Nanobody design against a KTSC domain-containing protein

Target, the KTSC domain-containing protein from Pedobacter agri: MKNYQLTITVGTDNRKFDLAEYMFHDGERCKYHVFENGILLAAFVPDHHNFLQLCKNPGHLDDDLVDLLADSLESHIPPIPKVI

Starting nanobody, numbered sequentially along the chain: QVQLQESGGGLVQAGGSLRLSCAASGSVIRILATDWDRQAPGKQRELVATINRRGRIAYADSVKGRFTISRDNAKNTVYLQMNSLKPEDTAVYYCNALARLDDDGVEDYWGQGTQVTVSS

A model of the two together, with the target as the first chain:
Amino acid sequence: MKNYQLTITVGTDNRKFDLAEYMFHDGERCKYHVFENGILLAAFVPDHHNFLQLCKNPGHLDDDLVDLLADSLESHIPPIPKVI
Amino acid sequence: QVQLQESGGGLVQAGGSLRLSCAASGSVIRILATDWDRQAPGKQRELVATINRRGRIAYADSVKGRFTISRDNAKNTVYLQMNSLKPEDTAVYYCNALARLDDDGVEDYWGQGTQVTVSS
């Protein structure tokens, strides 16, 4: 499991999120888990072109925050897929 | 549960055009991404085009510049405009959707396919 920290501007606030990247696990499709202050807010899965899609939403985040997180995660994570 | 229905396939001469539709219905929180795949007889299924809810689009190299994927959110429908068709585009075309049914995960759904035949 790899761990990263991101600071993201949400409106006027700078919020700190912890990202955990999981290796494949039986039954676990949601590769990226996003925490704030130790609380799991959301999990993301790469789609077939490796763009991140909301997989779990225990934090009940609205669409605007979800999209902001996905964009930030995609820009932070190295371009892993062999995109051609 | 999500149901996907493809339409718009048929027989067309080389150089012609077709427009495929993939209409989604059923109970789902959100469709996250929709793909068009194709499979010719005796060949492996290949990804042709994708569009996701955030508007990201990608194409297989073999169709770039000839095929265009688009979405009408009001109709829950994804389209594949196929121009400059070639005999090697002959295949059964399938749509596939990655969808969230609830807050705990995602599922893949497939349509039954629509035949596209390009004659020379």
């Amino acid at each position: 499991m790899k761990n990263y920290q991101l600071t993201i501007t949400v409106g006027t606030d700078n919020r700190k999120f912890d990202l955990a990247e999981y290796m494949f696990h039986d039954g676990e499709r949601c590769k990226y888990h996003v925490f704030e202050n130790g609380i799991l807010l959301a999990a993301f899965v790469p789609d077939h072109h490796n763009f991140l899609q909301l997989c779990k939403n225990p934090g009940h985040l609205d669409d605007d925050l979800v999209d902001l997180l996905a964009d930030s995660l995609e820009s932070h994570i190295p371009p892993i897929p062999k995109v051609i | 549960q999500v149901q996907l229905q493809e339409s718009g396939g048929g027989l067309v001469q080389a150089g012609g055009s077709l427009r495929l539709s993939c209409a989604a219905s059923g109970s789902v929180i959100r469709i996250l991404a929709t793909d068009w795949d194709r499979q010719a007889p005796g060949k492996q299924r290949e990804l042709v085009a994708t569009i996701n809810r955030r508007g990201r689009i990608a194409y297989a190299d073999s169709v770039k510049g000839r095929f265009t994927i688009s979405r009408d959110n009001a109709k829950n429908t994804v389209y594949l405009q196929m121009n400059s068709l070639k005999p090697e585009d002959t295949a059964v075309y399938y749509c596939n959707a990655l969808a969230r049914l609830d807050d705990d995960g995602v599922e893949d759904y497939w349509g039954q396919g629509t035949q596209v035949t390009v004659s020379s």

All structures and binding effects described here are computed predictions, not experimental measurements.

Trial 1. V106Q, in the binder's CDR3, is predicted to bind worse than the starting design, which is the first baseline. V106 packs against target R29, V45 and C55, and its backbone hydrogen-bonds to R29. With glutamine, the binder has no reliable placement. A longer, polar side chain probably suits the largely nonpolar V45 and C55 patch less well than a compact valine. V106 stays.

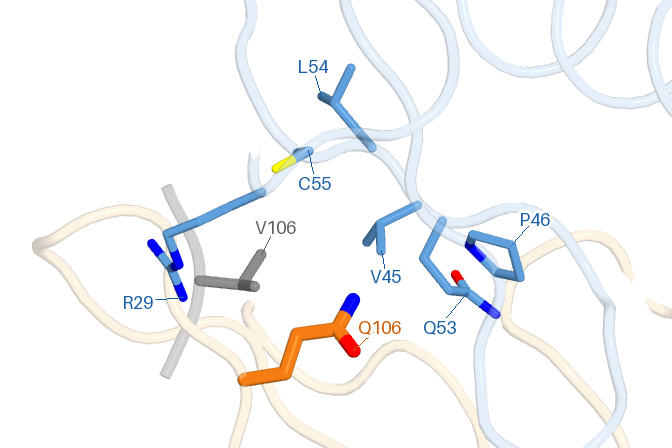
V106Q near target R29, V45 and C55, with the old side chain in gray, the new one in orange and target residues in blue. Only one of the repeated predictions is pictured each time, with dashes for its possible hydrogen bonds; the text counts only contacts that most of the models share.

Trial 2. D108N, also in CDR3, is expected to hurt. The binder's aspartate forms a salt bridge with target loop residue R29, and the variant's binding mode is uncertain. Asparagine has nearly the same shape but no charge, which suggests that the negative charge is what matters here. The change is dropped.

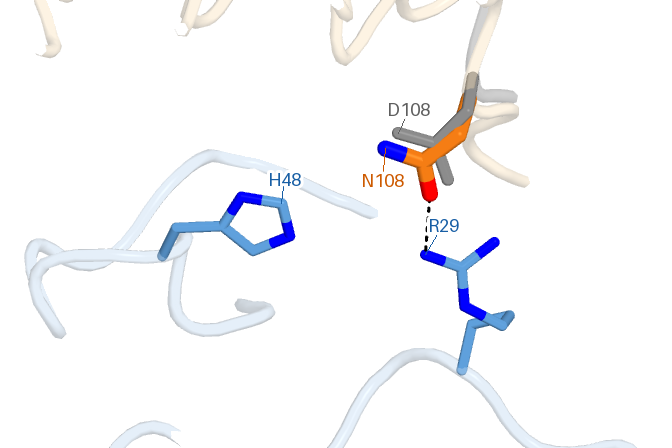
D108N beside target R29 and H48.

Trial 3. With L32E in CDR1, the modelled interaction gets weaker. The binder's leucine rests against Q53 on a target strand, whereas the glutamate variant does not settle into a dependable pose. Although glutamine is polar at its tip, its stem offers a nonpolar surface, which leucine may cover better than a charged group does. L32 is kept.

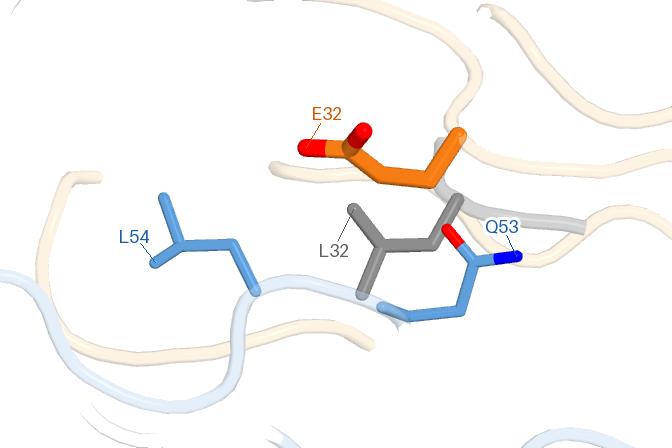
L32E beside target Q53 and L54.

Trial 4. The CDR3 change L98Y is predicted to bind worse. Binder L98 lies against target D47, and no clear arrangement emerges with tyrosine in its place. The rigid ring and its hydroxyl may need more room than this site offers, though no new contacts are available to confirm that. The baseline stands.

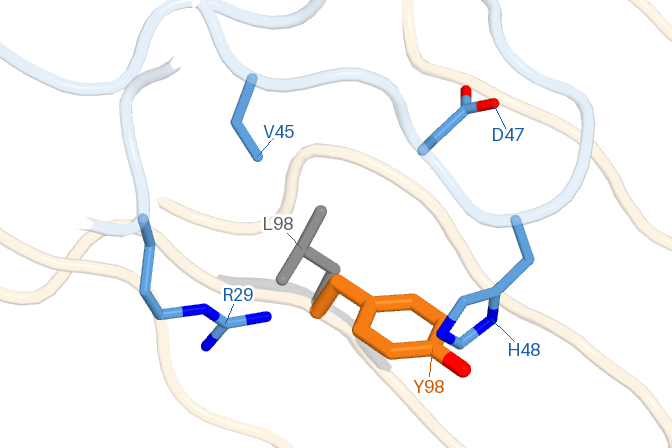
L98Y, laid onto the earlier design's pose, near target R29, V45, D47 and H48.

Trial 5. L32Y is expected to hurt. It replaces the CDR1 leucine that touches target Q53, and the resulting complex cannot be modelled with confidence. An acid and an aromatic ring have now both fared worse here, so charge alone is an unlikely explanation. The site may prefer leucine's modest size and nonpolar shape, and leucine remains.

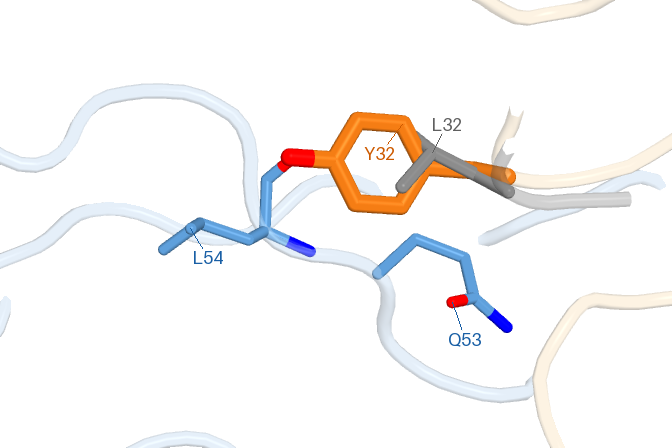
L32Y next to target Q53 and L54.

Trial 6. E107D, in CDR3, is predicted to bind better. The binder's glutamate only grazes target R29, while aspartate forms a salt bridge with it. The charge is the same, so the shorter side chain probably just positions it better. Elsewhere, binder D35 and T50 gain hydrogen bonds to target H49, and D35 also packs against that ring. Binder A58 loses its contact with H49, and binder G105 loses its backbone hydrogen bond to target C55. The benefit may therefore extend beyond the new salt bridge. E107D enters the baseline.

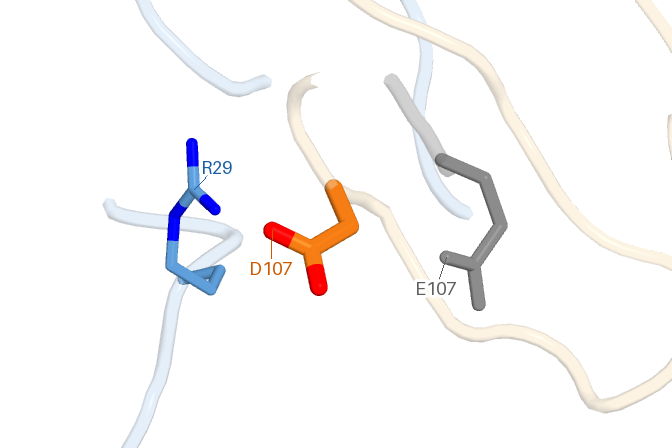
E107D beside target R29.

Trial 7. D35G, in CDR1, makes the modelled interaction much weaker. In the baseline, binder D35 hydrogen-bonds to the target loop histidines H48 and H49 and packs against H49. Glycine leaves the binder without a well-defined position on the target. A carboxylate is a good acceptor for histidine NH groups, and removing the side chain probably takes away an anchor, perhaps loosening the binder's backbone too. D35 is retained.

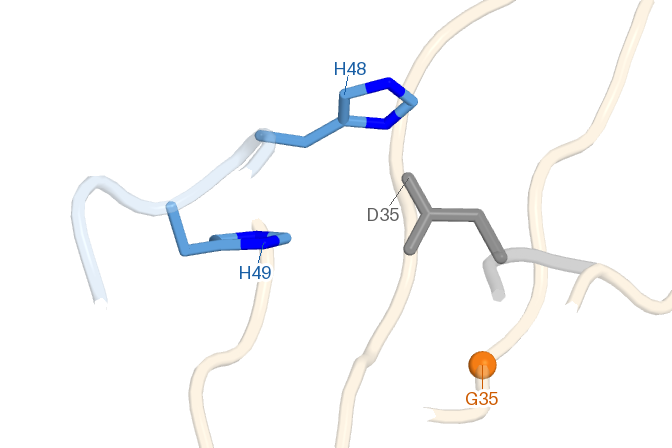
D35G near target H48 and H49.

Trial 8. L32W is predicted to bind much worse. Leucine's contact with target Q53 gives way to a model with no trustworthy pose. Tryptophan is hydrophobic but far bulkier, so this result, like that for tyrosine, suggests that more nonpolar surface is no use unless the shape fits. The change is discarded.

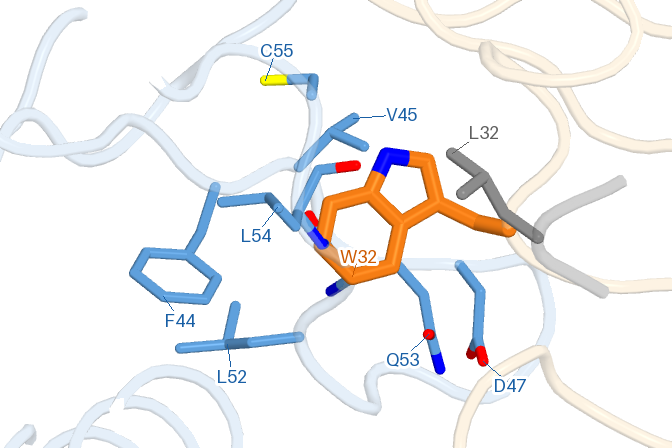
L32W, laid onto the earlier design's pose, among target residues including V45, D47, Q53 and C55.

Trial 9. D35Q+V106Q is expected to hurt a great deal. The changes replace the binder's aspartate at target H48 and H49 and its valine at target V45 and C55, and the variant finds no convincing fit. Glutamine lacks the charge of the first and the compact, nonpolar shape of the second. V106Q was unfavorable alone on the earlier baseline, but the share due to D35Q is unknown. Neither is kept.

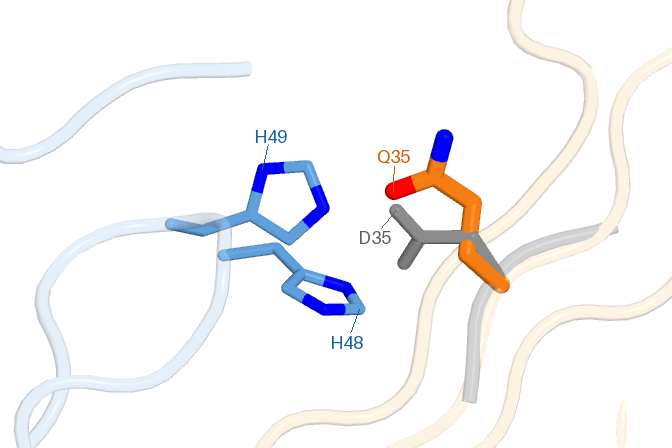
D35Q, laid onto the earlier design's pose, near target H48 and H49.

Trial 10. With D35N+N52A, in CDR1 and CDR2, the modelled interaction gets weaker. Binder N35 packs against target H48 but lacks the aspartate's hydrogen bonds to the histidines. Binder N52 hydrogen-bonds to target D47 and lies against Q53, whereas alanine only brushes Q53. The pose shifts: binder L32 reaches target C55, binder A33 moves from target D47 to Q53, binder D37 hydrogen-bonds to target H48, and binder T50 lets go of target H49. The new contacts apparently fail to replace the original polar network, though the two changes cannot be separated. Both are dropped.

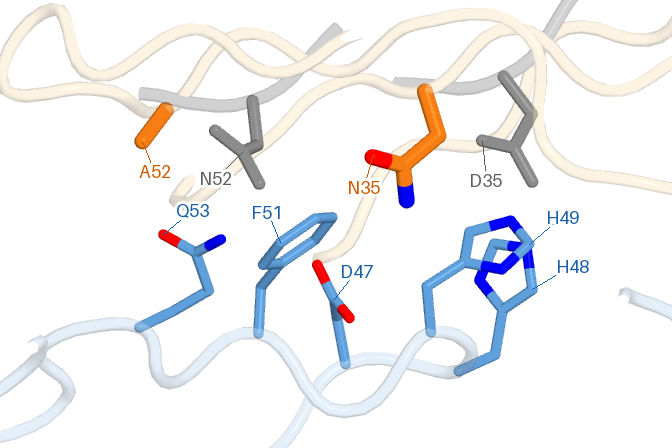
D35N+N52A with target D47, H48, H49, F51 and Q53.

Trial 11. R54T, in CDR2, is predicted to bind much worse. Binder R54 forms salt bridges with D71 and E74 on a target helix, hydrogen-bonds to the backbone of target L52, and packs against target Q53 and A70. The threonine variant cannot be placed reliably. A short, neutral side chain presumably has neither the reach nor the charge to bridge strand and helix. R54 stays.

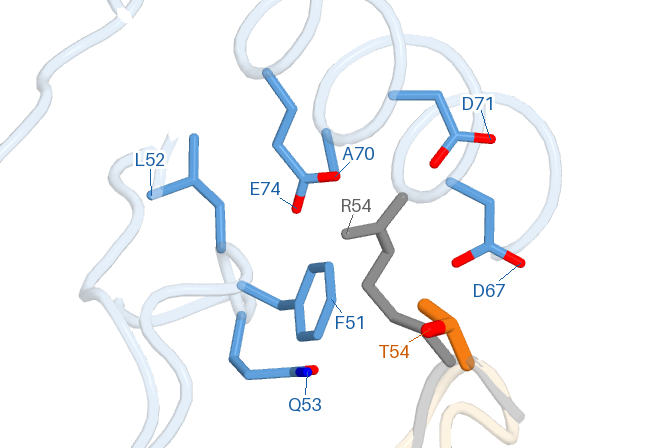
R54T near target L52, Q53, A70, D71 and E74.

Trial 12. R54F is expected to hurt. Phenylalanine packs against target F51 and Q53, but arginine's salt bridges and its hydrogen bond to target L52 are gone. In the shifted pose, the backbone of binder L32 hydrogen-bonds to target Q53, and binder T50 and N52 gain packing on target H48 and H49, respectively. Meanwhile binder D35 loses target H49, and binder A33 loses target D47. The ring's packing may explain a smaller penalty than with threonine, but both results point to a need for positive charge. The baseline is unchanged.

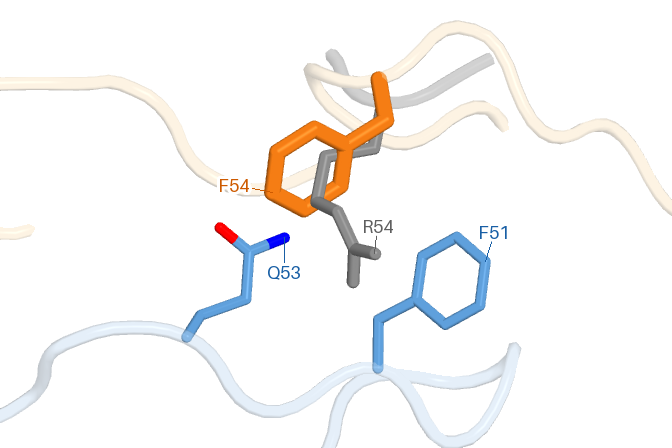
R54F beside target F51 and Q53, with the old binder laid onto the new pose.

Trial 13. With the CDR2 change R56H, the modelled interaction gets stronger. Binder R56 paired with target D71 and E74 in the starting design, but in this baseline it only packs against target F51. Histidine keeps that contact, while binder V106 loses its packing on target C55. The contacts do not explain the gain. Possibly a compact ring suits F51 better than a flexible arginine when binder R54 already serves the nearby acids. R56H is carried forward.

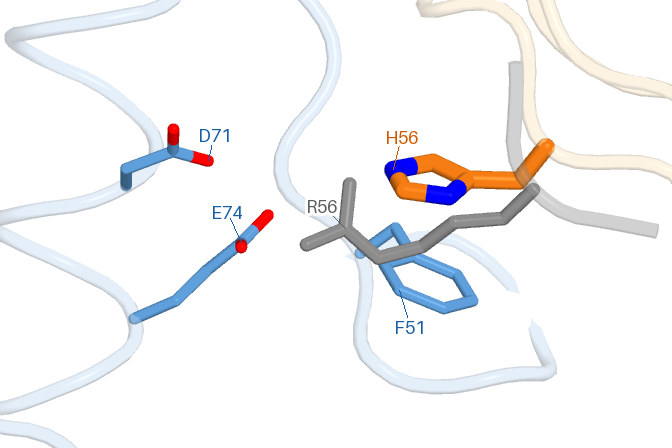
R56H near target F51, D71 and E74.

Trial 14. I29S, in CDR1, is predicted to bind about as well as the baseline. Neither isoleucine nor serine makes a lasting contact with the target, which probably explains why such different side chains are interchangeable here. The baseline keeps I29.

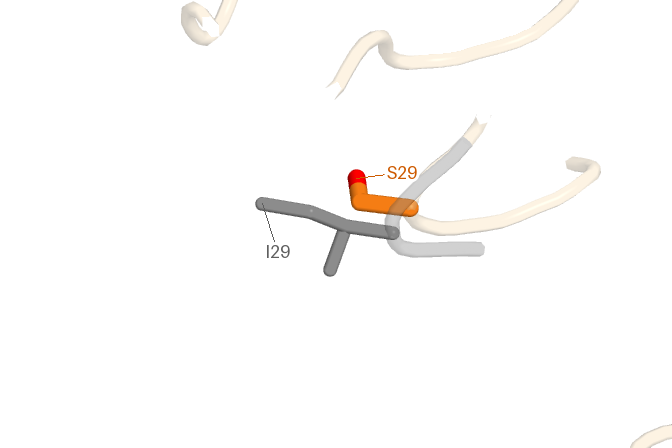
I29S, with no target residue close enough to be drawn.

Trial 15. D103E+D104A, in CDR3, is predicted to bind worse. Binder D103 has no stable contact in this baseline, and glutamate only skims target K56. At binder position 104, both aspartate and alanine touch K56 lightly. Binder V106 regains target C55. These small differences do not account for the result, although the pair does remove a negative charge near a lysine. Neither change is adopted.

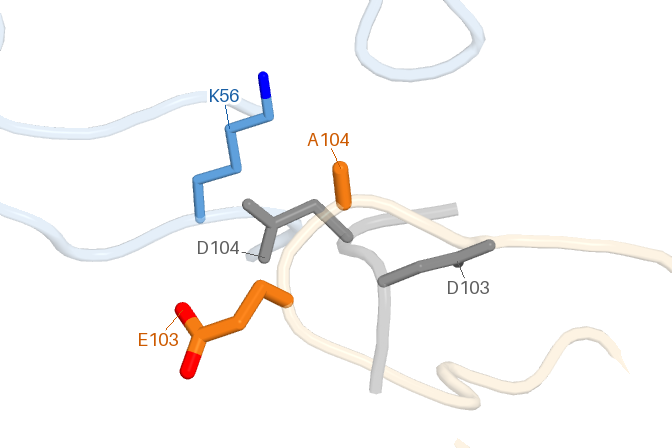
D103E+D104A near target K56.

Trial 16. D104A alone is also expected to hurt. The binder's faint contact with target K56 disappears, and at target C55 binder V106 gains packing while binder R100 loses it. This change could be enough to explain the previous trial. A loose attraction to the lysine, or an influence on the shape of CDR3, may be involved in this baseline. D104 remains.

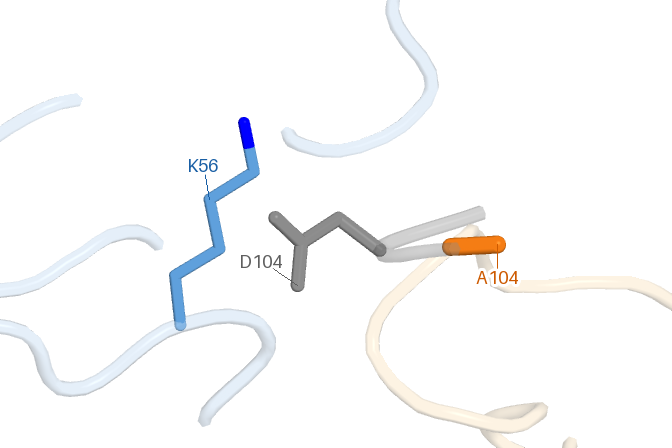
D104A beside target K56.

Trial 17. L32I+L98R, in CDR1 and CDR3, makes the modelled interaction much weaker. The binder's leucines lie against target Q53 and D47, respectively, and replacing both leaves the pose unresolved. Isoleucine branches closer to the backbone than leucine. Arginine could in principle pair with D47, but it also brings bulk and positive charge near target R29. Either change could be responsible, and both are dropped.

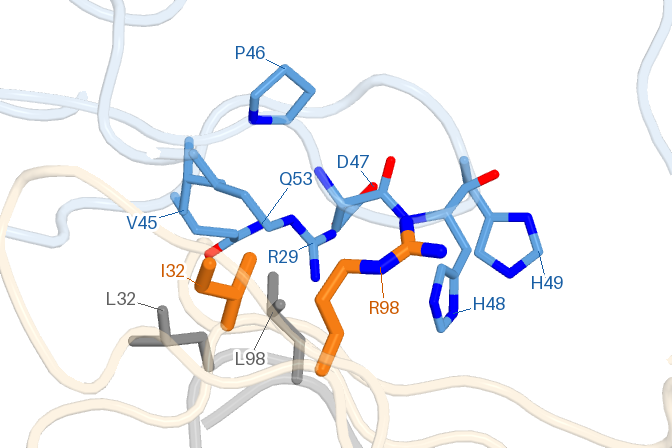
L32I+L98R, laid onto the earlier design's pose, near target R29, D47, H48 and Q53.

Trial 18. A58G+R100S, in CDR2 and CDR3, is predicted to bind better. Binder A58 has no steady contact, and glycine comes just within reach of target I84. Binder R100 packs against target C55 and hydrogen-bonds to its backbone, while serine makes no persistent contact. Binder D104 now packs against target K56. Smaller side chains may let the loops settle more comfortably, but the contacts offer no clear explanation and neither change is tested alone. Both join the baseline.

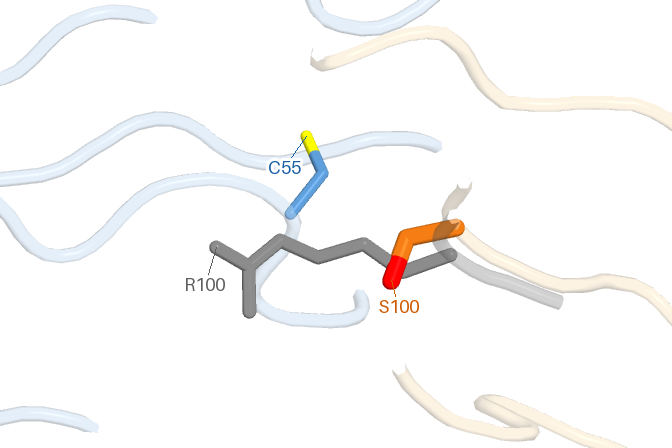
R100S beside target C55.

Trial 19. D104A, on this new baseline, is expected to make little difference. The binder's aspartate packs against target K56, whereas alanine only grazes target E28. The same change was unfavorable in trial 16, so the K56 contact does not seem essential, and the value of D104 appears to depend on the surrounding residues. The baseline keeps D104.

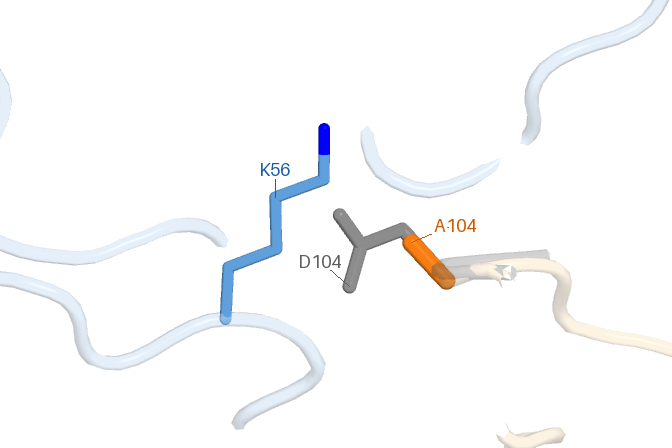
D104A with target K56.

The best design overall is the baseline from trial 18, carrying R56H+A58G+R100S+E107D. It is predicted to bind much better than the starting nanobody, and its modelled interface is of moderate confidence.

Final sequence: QVQLQESGGGLVQAGGSLRLSCAASGSVIRILATDWDRQAPGKQRELVATINRRGHIGYADSVKGRFTISRDNAKNTVYLQMNSLKPEDTAVYYCNALASLDDDGVDDYWGQGTQVTVSS

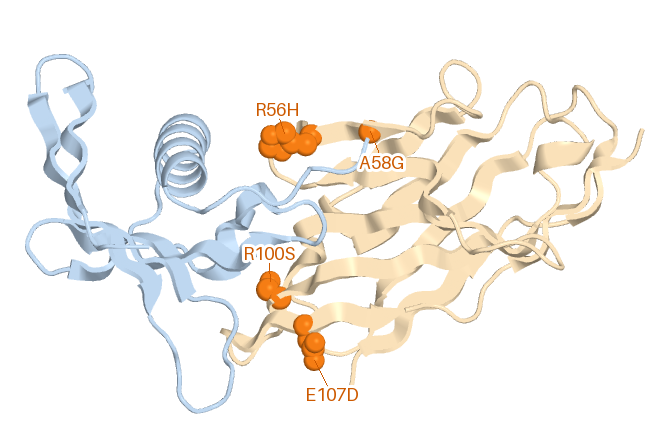
The whole final complex, with the target in pale blue, the binder in pale orange and side chains that differ from the start as orange spheres.

The predictions favor matched charges in separate regions of this target. Its acidic helix, with D67, D71 and E74, calls for a long, positive side chain, supplied by binder R54. Its R29 calls for short acids at binder positions 107 and 108. Its H48 and H49 loop favors hydrogen-bonding partners, notably binder D35, supported in the final model by binder T50, N96 and D108.

Along the target's strands, the predictions favor modest side chains that fit closely: binder V106 on V45 and C55, binder L32 on Q53, binder L98 on D47, and binder H56 on F51. Binder N52 adds a hydrogen bond to target D47. Small residues at binder positions 58 and 100 are favored as a pair, while position 29 tolerates serine and position 104 depends on context.

The models argue against neutralizing binder R54 or D108, stripping the side chain from D35, placing aromatic bulk at 32 or 98, or putting glutamate at 32 or glutamine at 106.